# Fitting a nanobody to the helices of a DNA-binding protein

The site on this target, a DNA-binding protein, mixes two kinds of chemistry. Small nonpolar side chains and aromatic rings offer surface to bury, but beside them lie charged groups that are costly to take out of water without a partner. A binder has to cover the first kind while accommodating the second.

Target sequence: MNNVKSYSPREQDYIRRVAGKVPADVMAAALGRTRNSLVNWANRHGISLRVPYGILKKHWPEYAEKMTKGGRNGAKER

Starting nanobody: QVQLVESGGGLVQAGGSLRLSCAASGSTGRIIYMGWYRQAPGKQRELVAAILIGDVTLHGDFVKGRFTISRGNAKNTVYLQMNSLSVEDTAVYYCAAIVVSRGGSLKLYWGQGTQVTVSS

The two are predicted to dock like this:
């Protein structure tokens, strides 16, 4: 149960190291935290978790494809 | 689907050592996390050690430097070297992996578990 636990120094260092490079869903799953917990922590600490599309396309094609398909009514858009 | 096969568990005297192995197989997606968890009877499953993206390791506070997770030469294999074992380390040890699939789907897989029993 992790709903009252703060992030350890090691977890904080990891988040700062990979923010912008690793999708937030992946980071949260790896830390055993919910996405909401991670996002709230990052917001309080002024850290953006957004991964630019170029990085997603190059290093996280699974998420780049999700953006292409999940963010649109695909057939109607073209 | 991904299958995780653990080995290396058993009975050991306190102060002794064991090395656990986990090999992942399957073709469904990319493994982005591998780690070890343990569960003793009546207790919640807890993190022992894991290797994250960027080869960063995390471990439970109870480990206190006694256990080391490492990657094997074989792809998708991890080891847990367990030293200075005590009776409190008696538990079933589970390998876990997180797989990312096409479309950004994440799934957590568990092995069947391997028993570690530490006798005094």
């Amino acid at each position: 149960m992790n709903n009252v636990k703060s992030y350890s120094p090691r977890e904080q260092d990891y988040i700062r190291r990979v923010a912008g490079k690793v999708p937030a869903d992946v980071m949260a799953a790896a830390l055993g935290r919910t996405r909401n917990s991670l996002v709230n922590w990052a917001n309080r600490h002024g850290i953006s978790l957004r991964v630019p599309y170029g990085i997603l396309k190059k290093h996280w094609p699974e998420y780049a494809e999700k953006m292409t398909k999940g963010g649109r009514n695909g057939a109607k858009e073209r | 689907q991904v299958q995780l096969v653990e080995s290396g568990g058993g009975l050991v005297q306190a102060g002794g050592s064991l090395r656990l192995s986990c090999a992942a197989s399957g073709s469904t997606g990319r493994i982005i996390y591998m780690g070890w968890y343990r569960q003793a009877p009546g207790k919640q499953r807890e993190l022992v050690a894991a290797i994250l993206i960027g080869d960063v390791t995390l471990h439970g506070d109870f480990v206190k430097g006694r256990f080391t997770i490492s990657r094997g030469n074989a792809k998708n294999t991890v080891y847990l070297q367990m030293n200075s074992l005590s009776v409190e380390d008696t538990a079933v040890y589970y390998c876990a992996a997180i797989v990312v699939s096409r479309g950004g789907s994440l799934k957590l897989y568990w092995g069947q578990g391997t028993q570690v029993t530490v006798s005094s």

Residues are numbered sequentially along each chain, without an antibody numbering scheme. All structures, and all verdicts on whether binding rises, falls or holds, are computed rather than measured.

At the start, the nanobody's first binding loop, CDR1, meets target V26, A30, H59, W60 and E62. CDR2 spans target R10, Y14, V22, A30 and W60, while CDR3 reaches from target D25, V26 and A29 to E62, Y63 and E65. Each trial mutates the reference, meaning the best design so far, and is compared with it.

## The CDR3 glycines and the flanks of the interface

Trial 1 is G103A, and the variant's predicted affinity sinks below that of the reference. G103, in CDR3, makes a backbone-to-backbone hydrogen bond with target E62, whereas alanine only grazes E62 and K66. Glycine can adopt backbone angles that other residues resist, so the added methyl may disturb the loop shape that this bond needs.

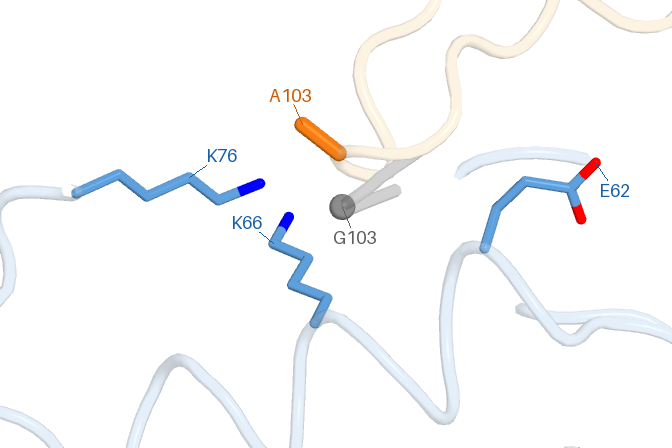
G103A is shown with the old side chain in gray, the new one in orange, and target E62, K66 and K76 in blue. These views use one predicted model apiece and draw its polar contacts as dashes; the text follows the consensus of the predictions, so the two can differ.

Should R30Y/L58I be made, as in trial 2, recognition of the target is expected to deteriorate sharply. In CDR1, R30 hydrogen-bonds to the backbone of target H59, lies against W60 and forms a salt bridge with E62. In CDR2, L58 rests on target R10. The variant cannot be placed reliably on the target. Losing the arginine's charge is a plausible cause, but this trial does not separate the mutations.

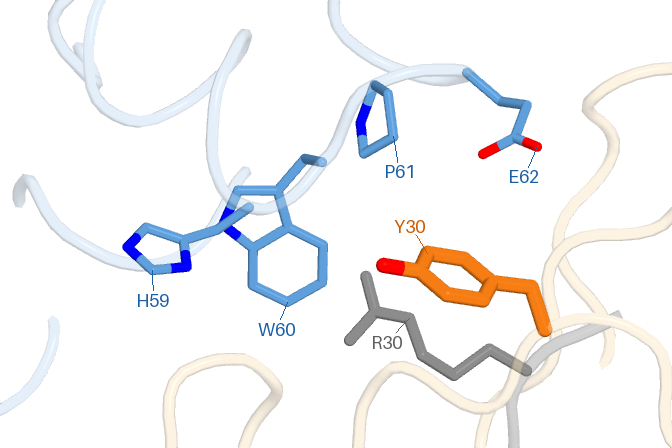
R30Y is shown beside target H59, W60, P61 and E62.

Under L58Y/L106Y, trial 3, the modelled interface becomes much weaker. The original leucines sit against target R10 (L58) and target D25 and V26 (L106, in CDR3). With tyrosines there, no dependable binding arrangement emerges. Either rigid ring may be too bulky for the space a leucine occupies.

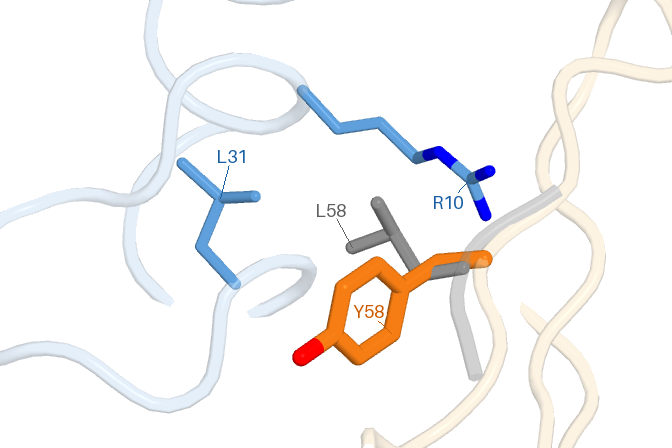
L58Y is overlaid on the earlier design's pose, near target R10 and L31.

In trial 4, L106V gives a large predicted loss of affinity. Leucine reaches target D25 and V26, while the valine variant's position on the target is uncertain. Both side chains are nonpolar, which suggests that shape matters here: valine is shorter and branches closer to the backbone.

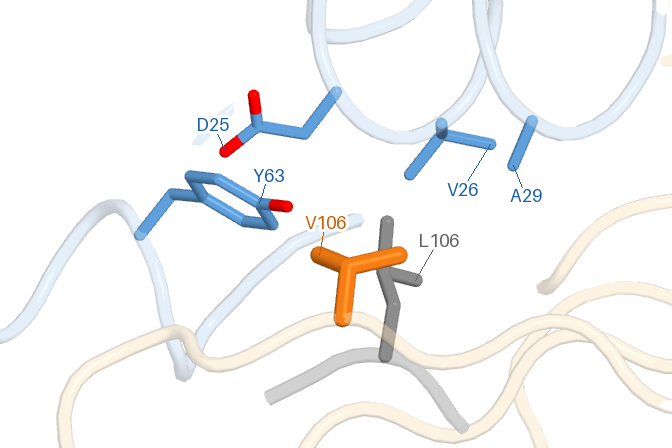
L106V is shown with target D25, V26, A29 and Y63.

## Around target W60

Trial 5 combines I53T/G103S, and computed affinity falls below that of the reference. I53, in CDR2, nestles against target V22 and W60. Threonine keeps W60 and hydrogen-bonds to target Y14, but gives up V22. Serine at 103 loses the backbone bond to target E62, and the binder also loses the bond from G104 to E62 and the salt bridge from R102 to target E65. The new polar contact apparently cannot make up for these losses.

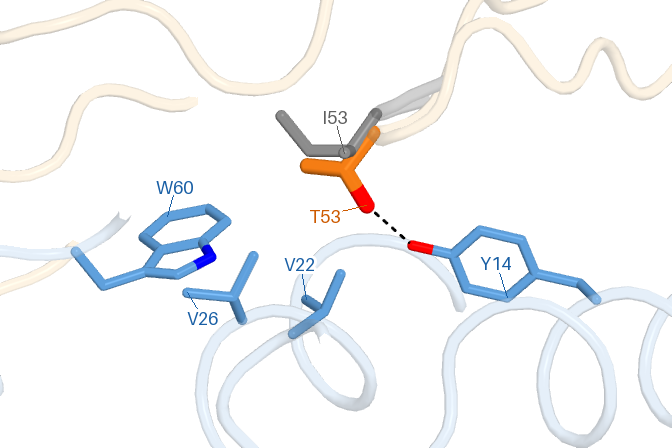
I53T is shown among target Y14, V22, V26 and W60.

With I53M in trial 6, recognition is predicted to deteriorate greatly. Methionine retains target W60 but leaves V22, and the whole binder shifts. Binder Y37 gains a hydrogen bond to the backbone of target A30, V56 meets target V18, and L58 moves from target R10 to Y14. Meanwhile, R30 comes off target W60. The longer, unbranched chain seems to force a poorer fit, despite the new contacts.

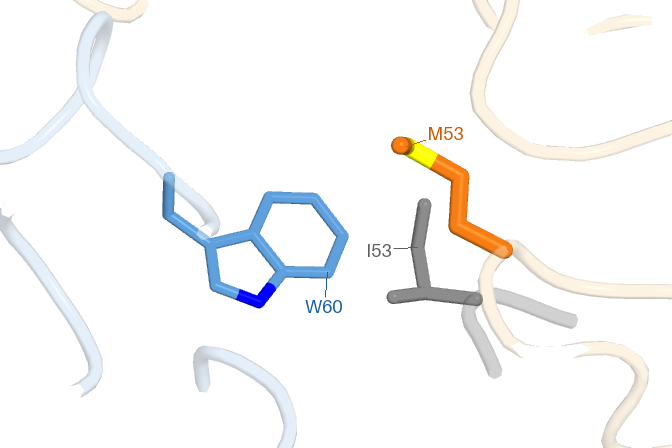
I53M is shown at target W60, with the old binder overlaid on the new pose.

Under R30I/V100N, trial 7, the interface is expected to become far weaker. Isoleucine cannot reproduce the polar bonds from R30 to target H59 and E62. Asparagine puts an amide where V100, in CDR3, presses nonpolar carbons against target E62 and Y63. Either change could be costly, but the modelled complex is too uncertain to supply new contacts.

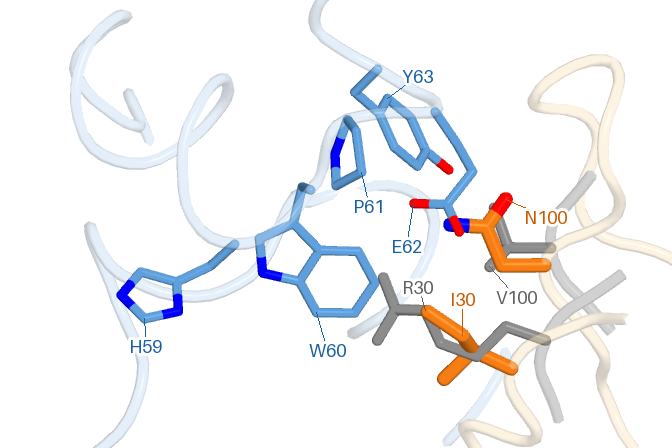
R30I/V100N is overlaid on the earlier design's pose, beside target H59 through Y63.

Trial 8, R30Y/T57Y, leads to a steep drop in predicted affinity. T57, in CDR2, only brushes target R10 in the reference, whereas R30 is closely engaged with target H59, W60 and E62. The variant has no trustworthy placement. Suspicion falls on R30Y, shared with trial 2, although both trials include another mutation.

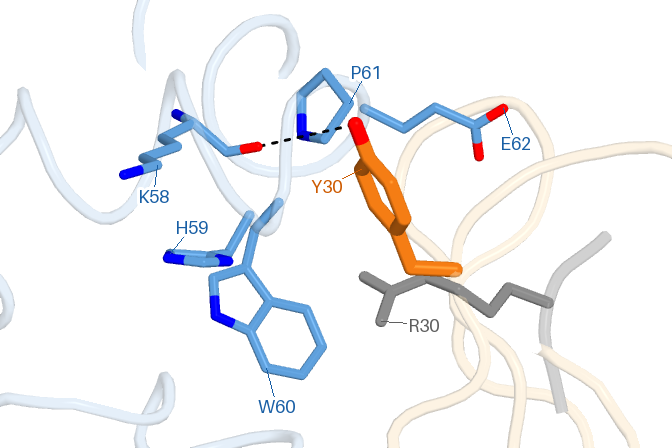
R30Y is shown against target K58 through E62.

The H59Y/V100I variant of trial 9 has a predicted affinity below that of the reference. The binder's own H59, in CDR2, skims target R10, and tyrosine there finds no lasting contact. Isoleucine at 100 keeps target E62 and Y63 and adds W60. These contacts do not explain the decline, and the starting design remains the reference.

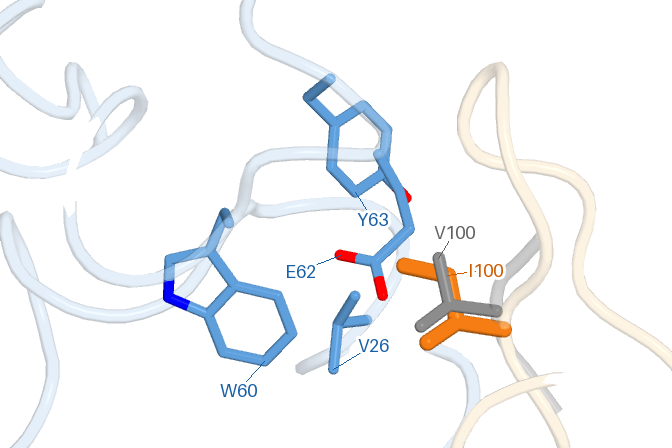
V100I is shown with target V26, W60, E62 and Y63.

Should I53V/V99A be made, as in trial 10, recognition is predicted to improve. Valine at 53 preserves the packing against target V22 and W60, and its backbone gains a hydrogen bond to target Y14. Trimming one carbon while keeping the nonpolar branch may let CDR2 settle closer. Position 99, in CDR3, has no persistent target contact before or after, though an indirect contribution is possible. Both mutations pass into the new reference.

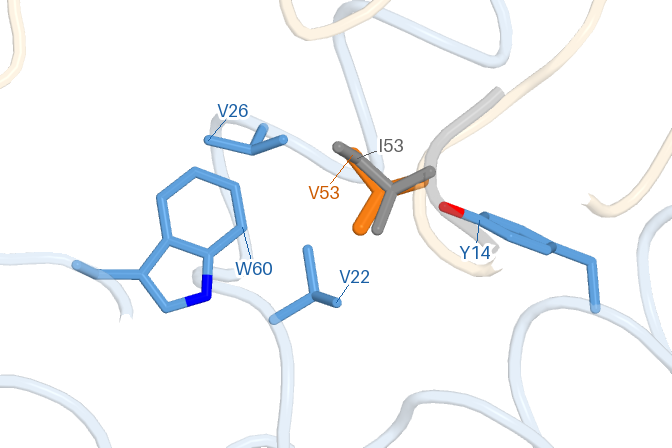
I53V is shown among target Y14, V22, V26 and W60.

## The helix from target D25 to A30 and its neighbours

Under I98V, trial 11, the computed interface becomes much weaker. I98, in CDR3, touches target A29, and the shorter valine has no stable partner. Binder I32 regains a contact with target V26 that the current reference lacks, but V53 loses its bond to target Y14. Because alanine protrudes so little, the binder probably has to supply the reach.

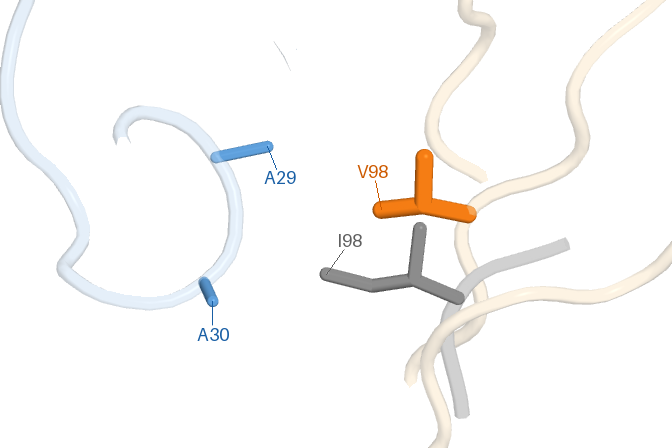
I98V is shown opposite target A29 and A30.

In trial 12, Y33L/R102Y brings a predicted loss of affinity. Leucine at 33, in CDR1, still covers target A30. Tyrosine at 102, in CDR3, spreads over target P61, E62 and E65, but cannot keep the arginine's salt bridge to E65. Elsewhere, V53 parts from target Y14 and V22. The cost may lie in the missing charge, the disturbed CDR2 or both.

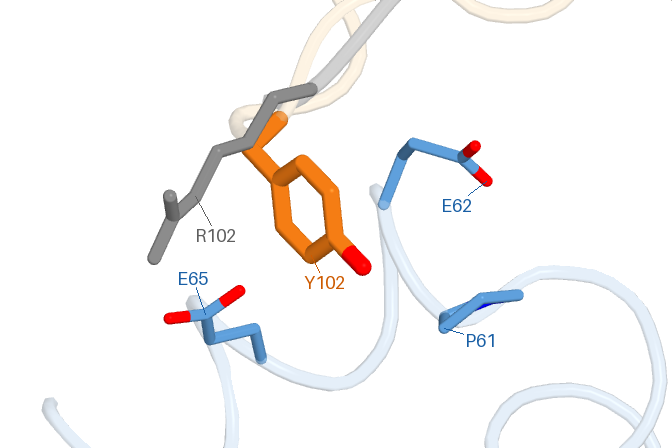
R102Y is shown beside target P61, E62 and E65.

Trial 13 is I32F, and modelled affinity sinks far below that of the reference. Isoleucine at this CDR1 position contacts target W60, and phenylalanine contacts both W60 and V26. However, the backbone bond from V53 to target Y14 disappears. The larger ring may act as a wedge that holds the neighbouring loop away.

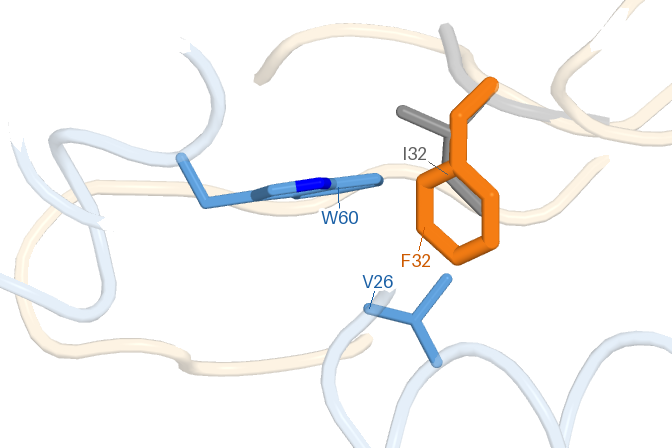
I32F is shown with target V26 and W60.

With V100I/L106V in trial 14, recognition is expected to deteriorate severely. I100 again adds target W60, while V106 trades leucine's packing on target D25 and V26 for glancing contact with V26, A29 and Y63. Binder I32 picks up target V26, and V53 loses its bond to target Y14. The loose fit at 106 supports the reading from trial 4 that valine is too short.

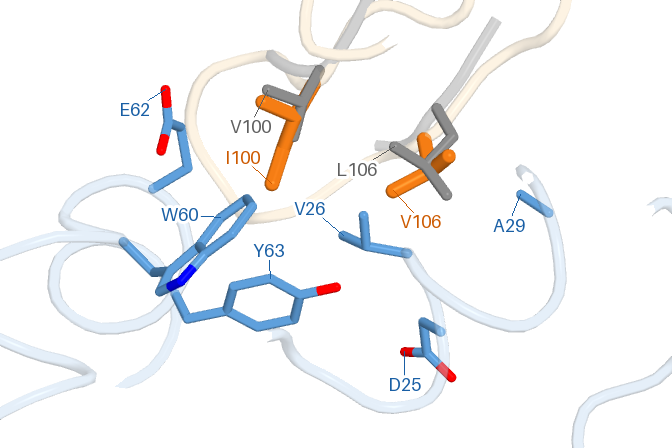
V100I/L106V is shown with target D25, V26, A29, W60, E62 and Y63.

## CDR2 and the helix bearing target Y14

Under V56W, trial 15, the interface is predicted to become stronger. In the reference, V56 lies against target Y14 and R17. Tryptophan keeps both and extends to R10 and D13, spanning successive turns of the helix. Its broad indole ring probably suits a surface made of a tyrosine and the carbon stems of charged side chains. V56W joins I53V/V99A in the reference.

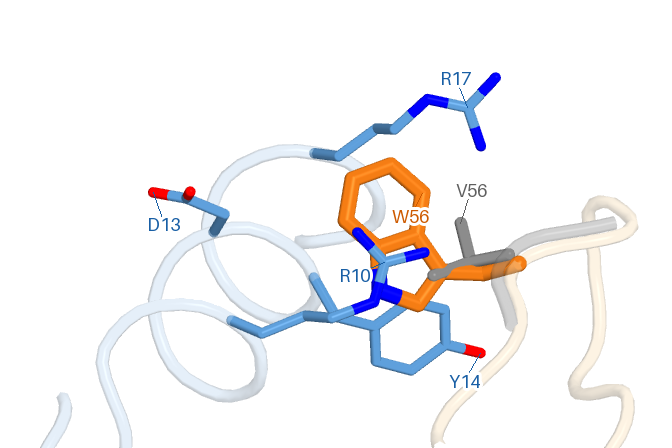
V56W is shown alongside target R10, D13, Y14 and R17.

Trial 16, L52W/R102T, yields a large loss of computed affinity. In CDR2, tryptophan keeps the leucine's contacts with target Y14 and A30, adds V26 and hydrogen-bonds to Y14. Threonine at 102 touches target E65, as arginine does in this reference. Yet R30 loses target W60, and V53 loses target Y14 and V22. Bulk at 52 may displace these residues, although R102T could share the responsibility.

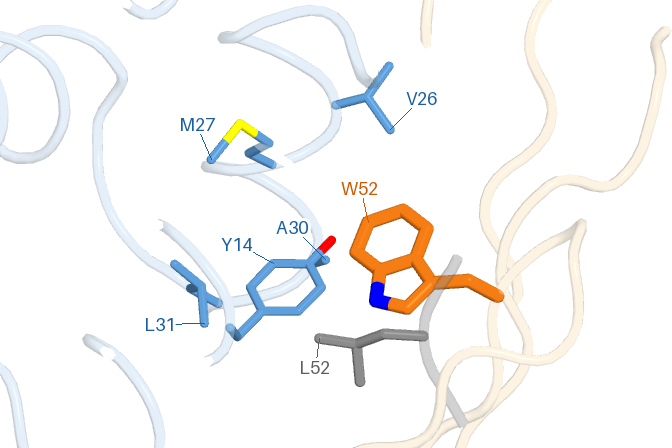
L52W is shown among target Y14, V26, M27, A30 and L31.

## The patch around target E62

Trial 17 makes R30Y alone, and predicted affinity falls far below that of the reference. Arginine engages target H59, W60 and E62, whereas the tyrosine variant finds no reliable way to dock. The mutation is now isolated, so it is enough to cause the loss in this design. A tyrosine could in principle lie against W60, but it offers no positive charge to E62.

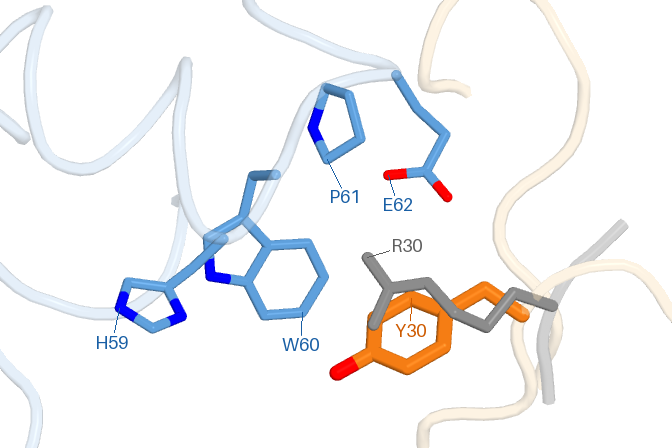
R30Y is overlaid on the earlier design's pose, near target H59, W60, P61 and E62.

Should V100A/L106V be made, as in trial 18, recognition is predicted to deteriorate steeply. Both mutations shorten CDR3 side chains, one facing target E62 and Y63 and the other target D25 and V26. The resulting complex is too uncertain to read, so a loss of nonpolar packing remains an inference.

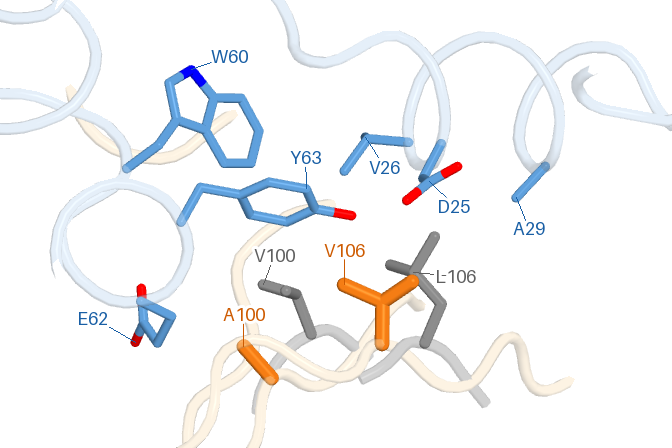
V100A/L106V is shown with target D25, V26, A29, W60, E62 and Y63.

Under V100A alone, trial 19, the modelled interface becomes much weaker. Alanine leaves target Y63 and scarcely reaches E62, and binder G103 loses its backbone bond to E62. Valine therefore seems both to fill space and to hold the nearby glycine in position.

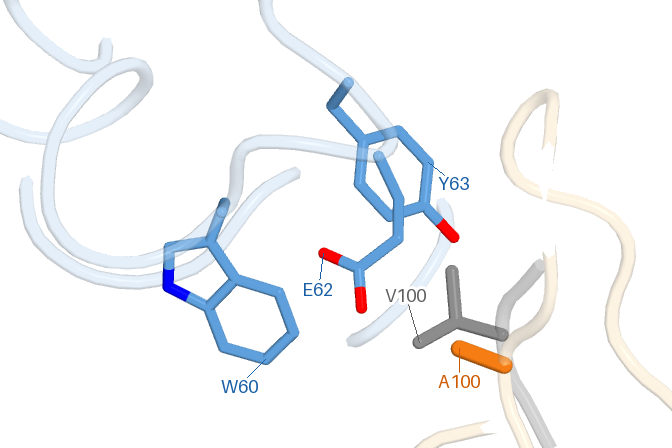
V100A is shown beside target W60, E62 and Y63.

## The whole interface

The best design overall is the reference from trial 15, which carries I53V/V56W/V99A. It is predicted to bind better than the start, with moderate confidence in the modelled interface.

Final sequence: QVQLVESGGGLVQAGGSLRLSCAASGSTGRIIYMGWYRQAPGKQRELVAAILVGDWTLHGDFVKGRFTISRGNAKNTVYLQMNSLSVEDTAVYYCAAIAVSRGGSLKLYWGQGTQVTVSS

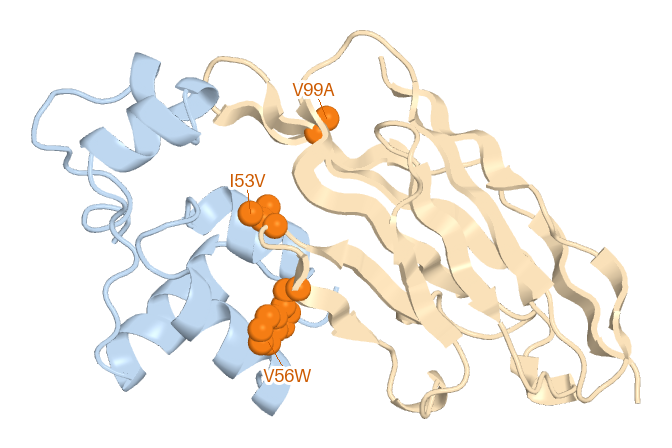
The final complex has the target in pale blue, the binder in pale orange, and the side chains that differ from the start as orange spheres.

Around target E62, the predictions favor charge and backbone pairing. Binder position 30 is best left as arginine, which combines a salt bridge, a hydrogen bond and packing against target W60. Glycines at 103 and 104 bond to the E62 backbone, and in the final design G104 also bonds to target Y63. Alanine at 103 and tyrosine at 30 are each enough to lower predicted affinity.

Across the nonpolar middle, the predictions favor closely sized aliphatic side chains: I32 on target W60, V53 on target V22 and W60, I98 on target A29, V100 on target E62 and Y63, and L106 on target D25 and V26. They argue against shortening 98, 100 or 106, and against phenylalanine at 32 or methionine at 53. Larger residues at 52, 100 and 106 also fare poorly, though only paired mutations test them.

Along the helix from target R10 to R17, the predictions favor a broad aromatic side chain at binder position 56, with T57 hydrogen-bonding to R10 and L58 resting against it. Elsewhere they advise against added bulk that wins local contacts while pulling V53 away from target Y14 or V22.